The binder covered a largely hydrophobic surface on a GDSL-type esterase/lipase family protein from Flavobacteriaceae, where helices rich in aromatic residues lay beside several strands and a more polar loop.

Target sequence: MKIYNSLFAFFLLISNLVIAQTNPNEDWANLKKYEAENKTVKPMKNATVLMGDSISEFWKATSPDFFKKYPLLDRGISGQTTSQILLRFDQDVIQLKPSTVVILAGINDIAENTGPITLEEIFANIKKMVEKANENKIKVVLCSVLPANNFYWNPKILPADKVIMLNKMLKATL

Starting minibinder, 63 residues: MKVEEVAKKKGLTPVPDDEFVSEFDIGDYKIALNSYEDKDGNQYVLLSVDDDAVLLLKVSEGQ

All structures here were modelled, and every verdict on binding was a prediction drawn from them rather than a measurement.

The binder presented four strands to this surface. Its Phe24, Ile26 and Ile31 lay around target Trp59 and Phe66, while its Leu33, Val45, Leu55 and Leu57 surrounded target Ile55. Its Val21, Ser22, Gln43, Ser60 and Glu61 hydrogen-bonded to the target loop between Ser144 and Asn150. Each round edited the current lead, initially this design.

## Round 1: L33F, V54A, V59K

With L33F, V54A and V59K, the design ranked worse. The binder sat differently: position 33 traded target Ile55 for Cys143, position 54 traded target Thr62 for Phe66, and Lys59 met target Pro147. The larger ring may have forced this rearrangement, but its effect was not isolated.

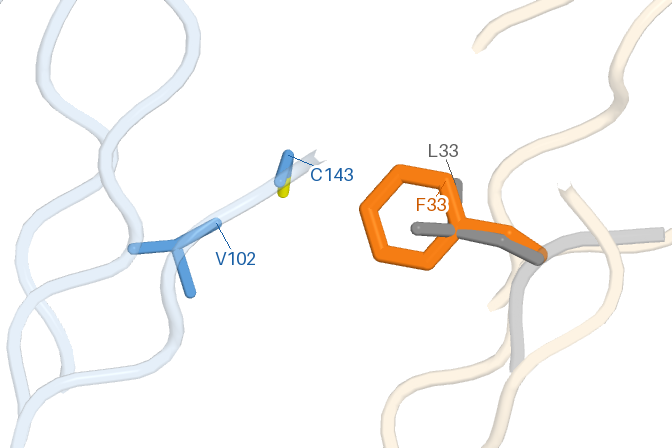
L33F near target Val102 and Cys143, with the old binder laid onto the new pose (old side chain gray, new orange, target blue). Only one of the repeated predictions is pictured each time, with dashes for its possible hydrogen bonds; some don't hold up in repeat predictions, and the text doesn't count them.

## Round 2: F20H, L33Q, L47Y

F20H, L33Q and L47Y were together predicted to be severely damaging. The original side chains had touched target Ser144, Leu146, Ile55 and Trp59, and the variant could not be placed reliably. Each edit added polarity, probably a poor match for such mostly greasy partners.

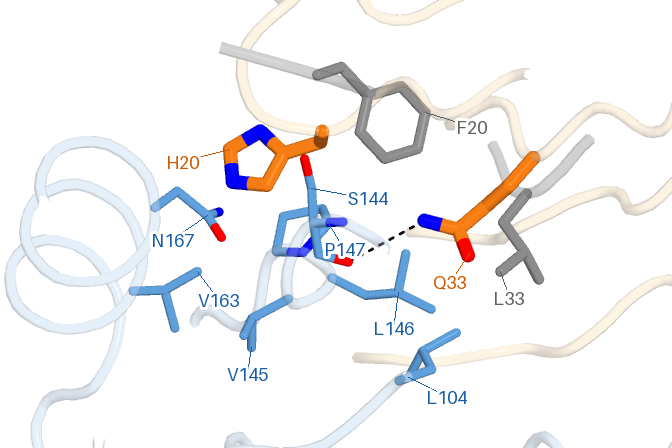
F20H and L33Q with target Leu104, Ser144, Leu146 and Pro147.

## Round 3: V45I, L47R

After V45I and L47R, the modelled interface deteriorated sharply. No dependable binding mode emerged. Binder Leu47 had rested on target Trp59, so the cost of burying arginine's charge there is a plausible cause.

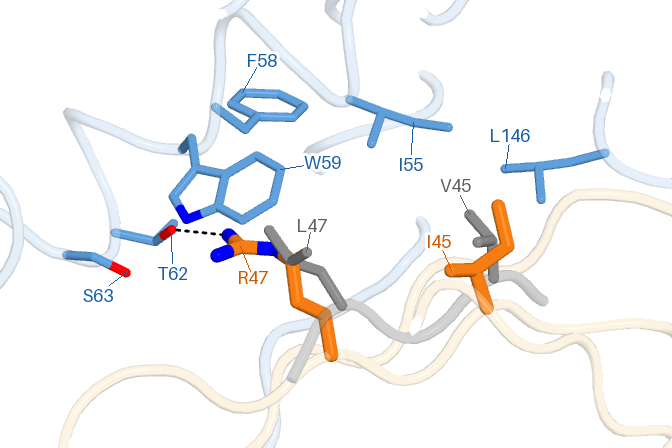
L47R and V45I among target Ile55, Phe58, Trp59 and Leu146.

## Round 4: L47I

L47I was expected to give a weaker binder. Ile47 kept target Trp59 and added target Ile55, but neighbouring contacts shuffled, with binder Leu55 leaving target Ile55 for Trp59. Isoleucine branches closer to the backbone than leucine, which suggests that shape mattered here as well as hydrophobicity.

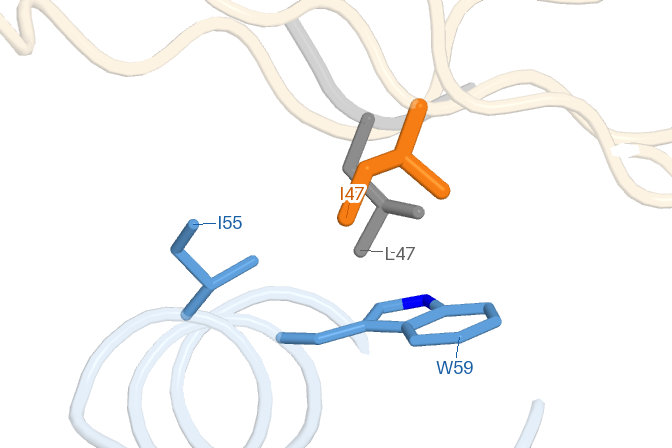
L47I beside target Ile55 and Trp59.

## Round 5: E61Y

The E61Y variant ranked worse. Glu61 had touched target Tyr152 and made a backbone hydrogen bond to target Asn150; tyrosine instead reached target Ile107, Phe151 and Trp153. The binder shifted, and its Ser60 lost its hydrogen bonds to the target loop, a loss the new packing apparently did not repay.

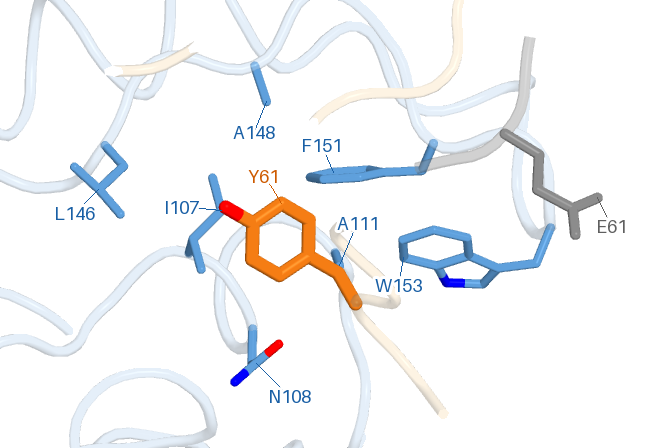
E61Y near target Ile107, Phe151 and Trp153, with the old binder laid onto the new pose.

## Round 6: S35A, K58Q

S35A and K58Q were predicted to be tolerated, with no clear gain, and were not kept. Alanine touched target Pro147 as serine had, suggesting that the hydroxyl was dispensable. Binder Lys58 had only grazed target Tyr152, so glutamine's lack of a lasting contact probably cost little.

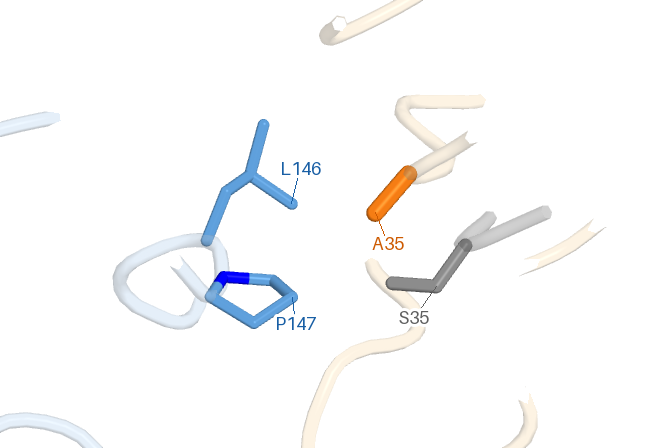
S35A beside target Leu146 and Pro147.

## Round 7: V45I

V45I alone left the ranking essentially unchanged and was not adopted. Isoleucine retained target Ile55 and Leu146 and added Pro147 without evident benefit. This result pointed to L47R as the likely problem in round 3.

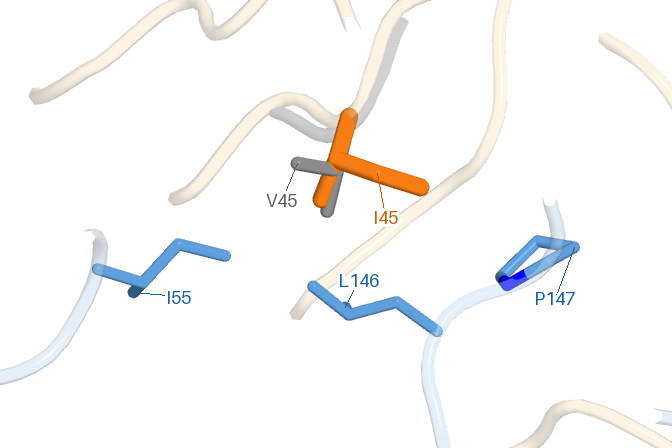
V45I with target Ile55, Leu146 and Pro147.

## Round 8: I26W, V45L, E61L

Combining I26W, V45L and E61L was expected to make a much weaker binder. Ile26 had nestled among target Phe66, Tyr70 and Leu72, where tryptophan may have been too bulky. With simultaneous edits and no trustworthy placement, the cause remained open.

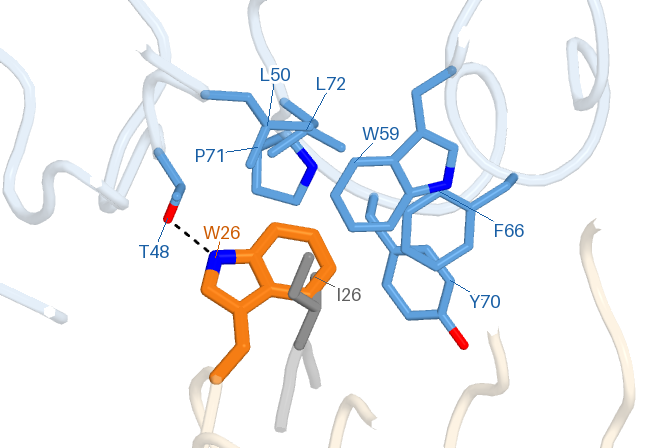
I26W among target Leu50, Phe66, Tyr70 and Leu72.

## Round 9: I26L, Q63D

The pair I26L and Q63D ranked far worse, and the binder's position became uncertain. Its Gln63 had merely brushed target Asn150, making the well-packed Ile26 the likelier sensitive site, although the added negative charge could also have contributed.

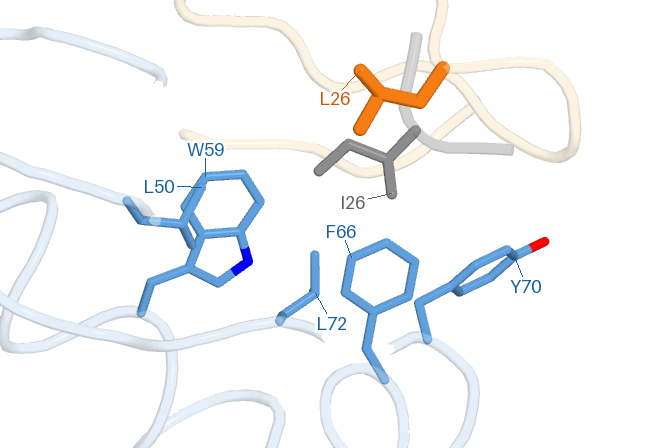
I26L near target Phe66, Tyr70 and Leu72, with the variant laid onto the earlier pose.

## Round 10: Y29F, I31A, V59A

With Y29F, I31A and V59A, the modelled interface deteriorated. Phe29 kept target Tyr70 but lost Phe66 and the hydrogen bond to Lys69. Binder Ala31 no longer reached target Trp59 or Phe66, and binder Ala59 only skimmed target Leu146. The binder shifted, possibly because it had less support on the aromatic patch.

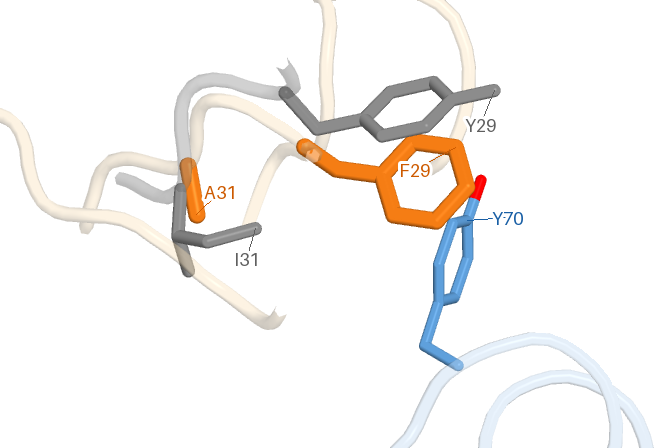
Y29F and I31A with target Tyr70, the old binder laid onto the new pose.

## Round 11: I31P, Q43E

I31P with Q43E was predicted to be highly damaging, leaving no credible arrangement of the complex. Proline lacks a backbone amide hydrogen and may have disrupted the strand facing target Trp59 and Phe66. Glutamate, meanwhile, could not donate a side-chain hydrogen bond to target Asn149 as glutamine had.

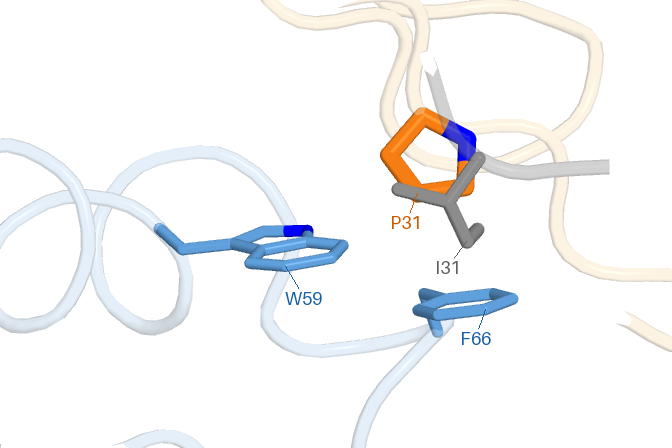
I31P near target Trp59 and Phe66, with the variant laid onto the earlier pose.

## Round 12: K10Y, L57I, V59K

K10Y, L57I and V59K together ranked worse. Position 10 stayed out of the interface, and position 57 still met target Ile55. Binder Lys59 gained a hydrogen bond to the backbone of target Pro147, but the binder shifted and its Ser60 lost those to target Asn149 and Asn150, seemingly a poor exchange.

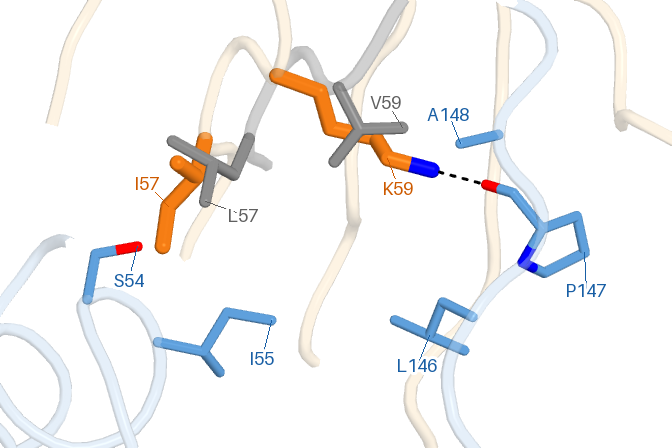
V59K and L57I with target Ser54, Ile55 and Pro147.

## Round 13: L33A

L33A was expected to yield a far weaker binder. Leucine had pressed against target Ile55, and with alanine the model could not settle on a placement. Removing that bulk probably left a cavity in the interface or loosened the binder's own fold.

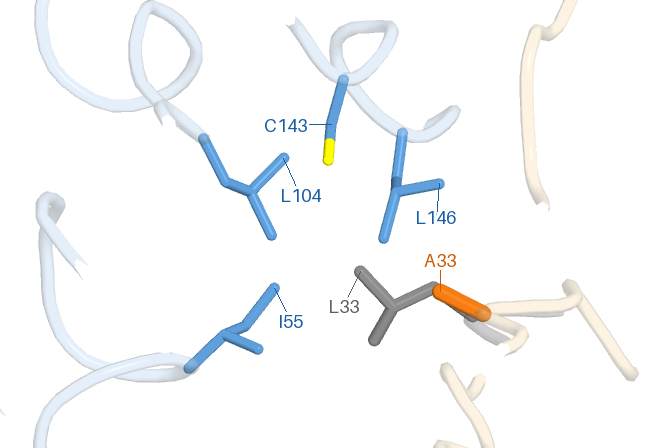
L33A among target Ile55, Leu104, Cys143 and Leu146.

## Round 14: F24Y

F24Y made the modelled interface deteriorate drastically. Phenylalanine had occupied a pocket lined by target Trp59, Val102, Val141 and Cys143, whereas the variant had no reliable bound position. Tyrosine adds only a hydroxyl, so the pocket likely lacked either room or a hydrogen-bonding partner for it.

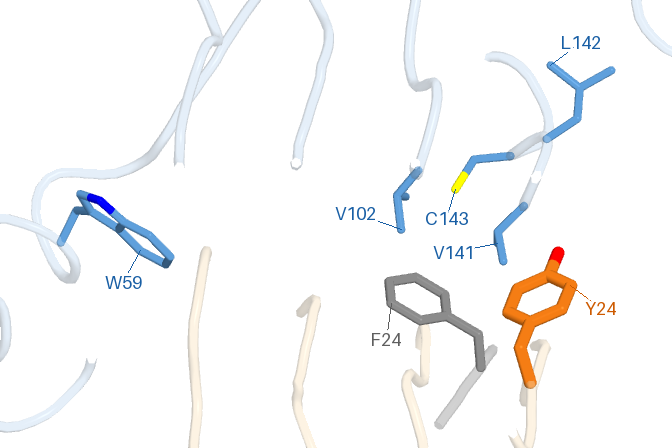
F24Y among target Trp59, Val102, Val141 and Cys143.

## Round 15: V59K

On its own, V59K was predicted to be damaging. Both side chains touched the target loop only lightly, yet binder Ser60 again lost its hydrogen bonds to target Asn149 and Asn150. As in round 12, lysine seemed to act by disturbing its neighbour.

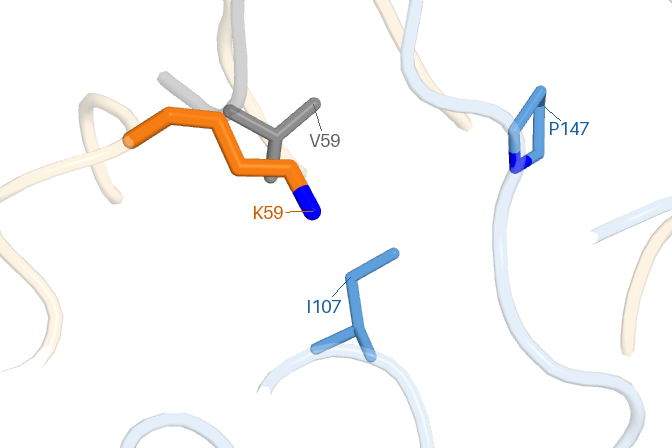
V59K near target Ile107 and Pro147.

## Round 16: D28I, V45I

The design carrying D28I and V45I ranked far worse and could not be positioned with confidence. Since V45I alone was neutral, suspicion fell on D28I or the combination. Binder Asp28, in a loop, had only grazed target Tyr70, so the contacts did not explain the drop.

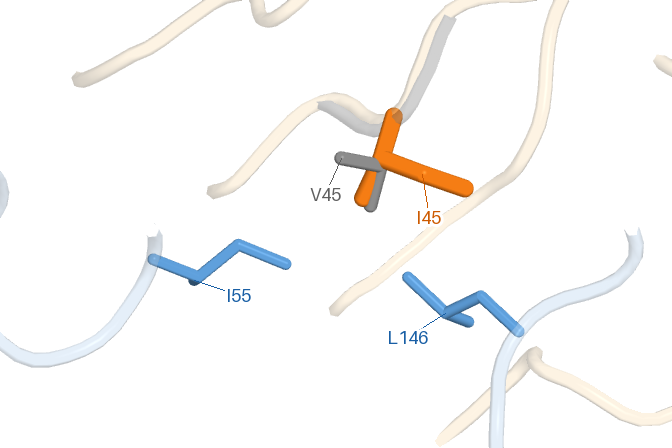
V45I near target Ile55 and Leu146, with the variant laid onto the earlier pose.

## Round 17: D18K, F20L, Q63R

With D18K, F20L and Q63R, the design ranked better and replaced the start as the current lead. Lys18 brushed target Ile164, while neither Leu20 nor Arg63 held a lasting contact. Binder Val21 newly packed against target Leu146 and Pro147, perhaps using room vacated by the phenylalanine, though no single edit could be credited.

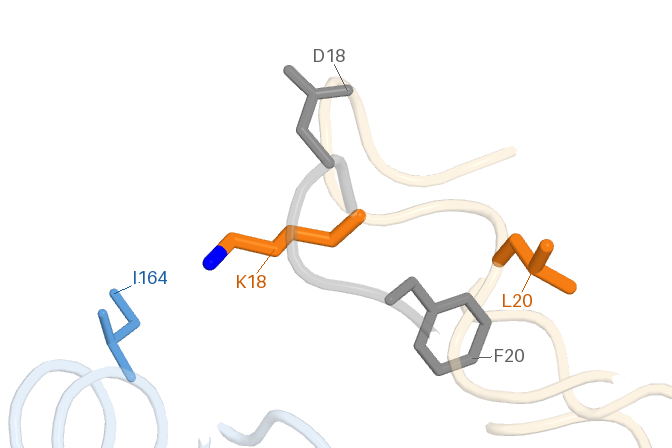
F20L and D18K with target Ile164, the old binder laid onto the new pose.

## Round 18: Y29D, V54A

Y29D and V54A were predicted to be advantageous, and both were carried forward. In the current lead, Tyr29 had touched only target Phe66. Aspartate kept that contact, formed a salt bridge with target Lys69 and hydrogen-bonded to target Tyr70, as the backbone of binder Ile26 now did too. Ala54 lost valine's packing on target Thr62 but retained the backbone hydrogen bond. The new polar contacts plausibly drove the gain, although the edits were not separated.

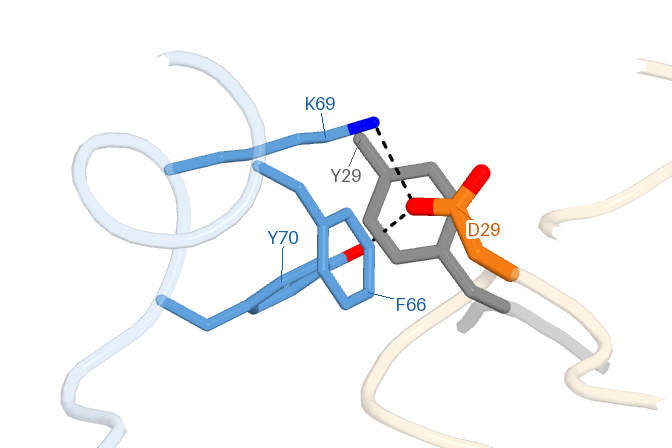
Y29D beside target Phe66, Lys69 and Tyr70.

## Round 19: L55I

After L55I, the modelled interface improved, and the edit was kept. The binder's new isoleucine preserved leucine's contacts with target Ile55 and Phe58 and added Trp59 and Thr62. Binder Val49 also reached target Trp59, though binder Leu33 left target Ile55. Branching near the backbone suits strands, and here it probably fitted the opposing helical surface better.

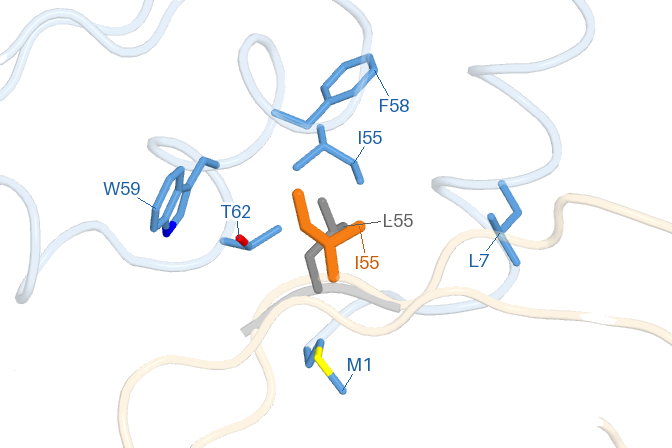
Binder edit L55I among target Ile55, Phe58, Trp59 and Thr62.

## The resulting design

The best design came from round 19 and carried D18K, F20L, Y29D, V54A, L55I and Q63R. It ranked far better than the start, with a confidently predicted interface.

Final sequence: MKVEEVAKKKGLTPVPDKELVSEFDIGDDKIALNSYEDKDGNQYVLLSVDDDAAILLKVSEGR

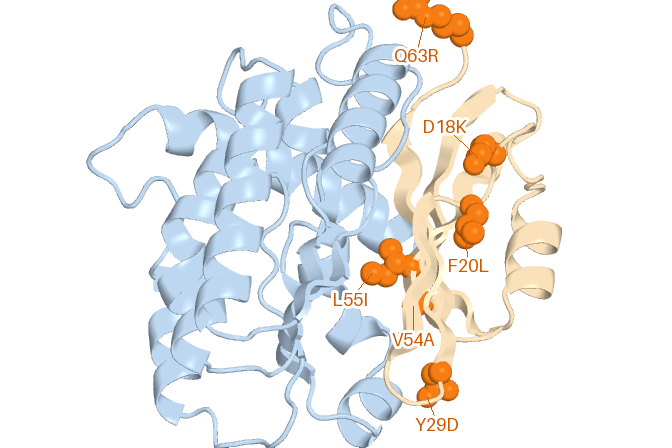
The whole final complex, target pale blue and binder pale orange, with side chains that differ from the start as orange spheres.

## What this target wanted

The predictions favored a closely fitted hydrophobic centre: binder Phe24 in the nonpolar pocket, Ile26 and Ile31 on the aromatic patch, and leucine at 33. Shape preferences were local, with leucine preferred at binder position 47, isoleucine at 55, and either valine or isoleucine accepted at 45.

At the edges, they favored polar anchors: binder Val21 and Ser22 hydrogen-bonded to target Ser144, and binder Gln43, Ser60 and Glu61 to the target's Asn149–Asn150 stretch. Aspartate at 29, facing target Lys69, and leucine at 20 were favored too, though only tested alongside other edits.

The predictions argued against a hydroxyl on the ring at 24, alanine at 33, and edits such as V59K or E61Y that detached binder Ser60 from the target loop. Combined edits also cautioned against charge at 47, proline at 31, and replacing binder Ile26 or Asp28.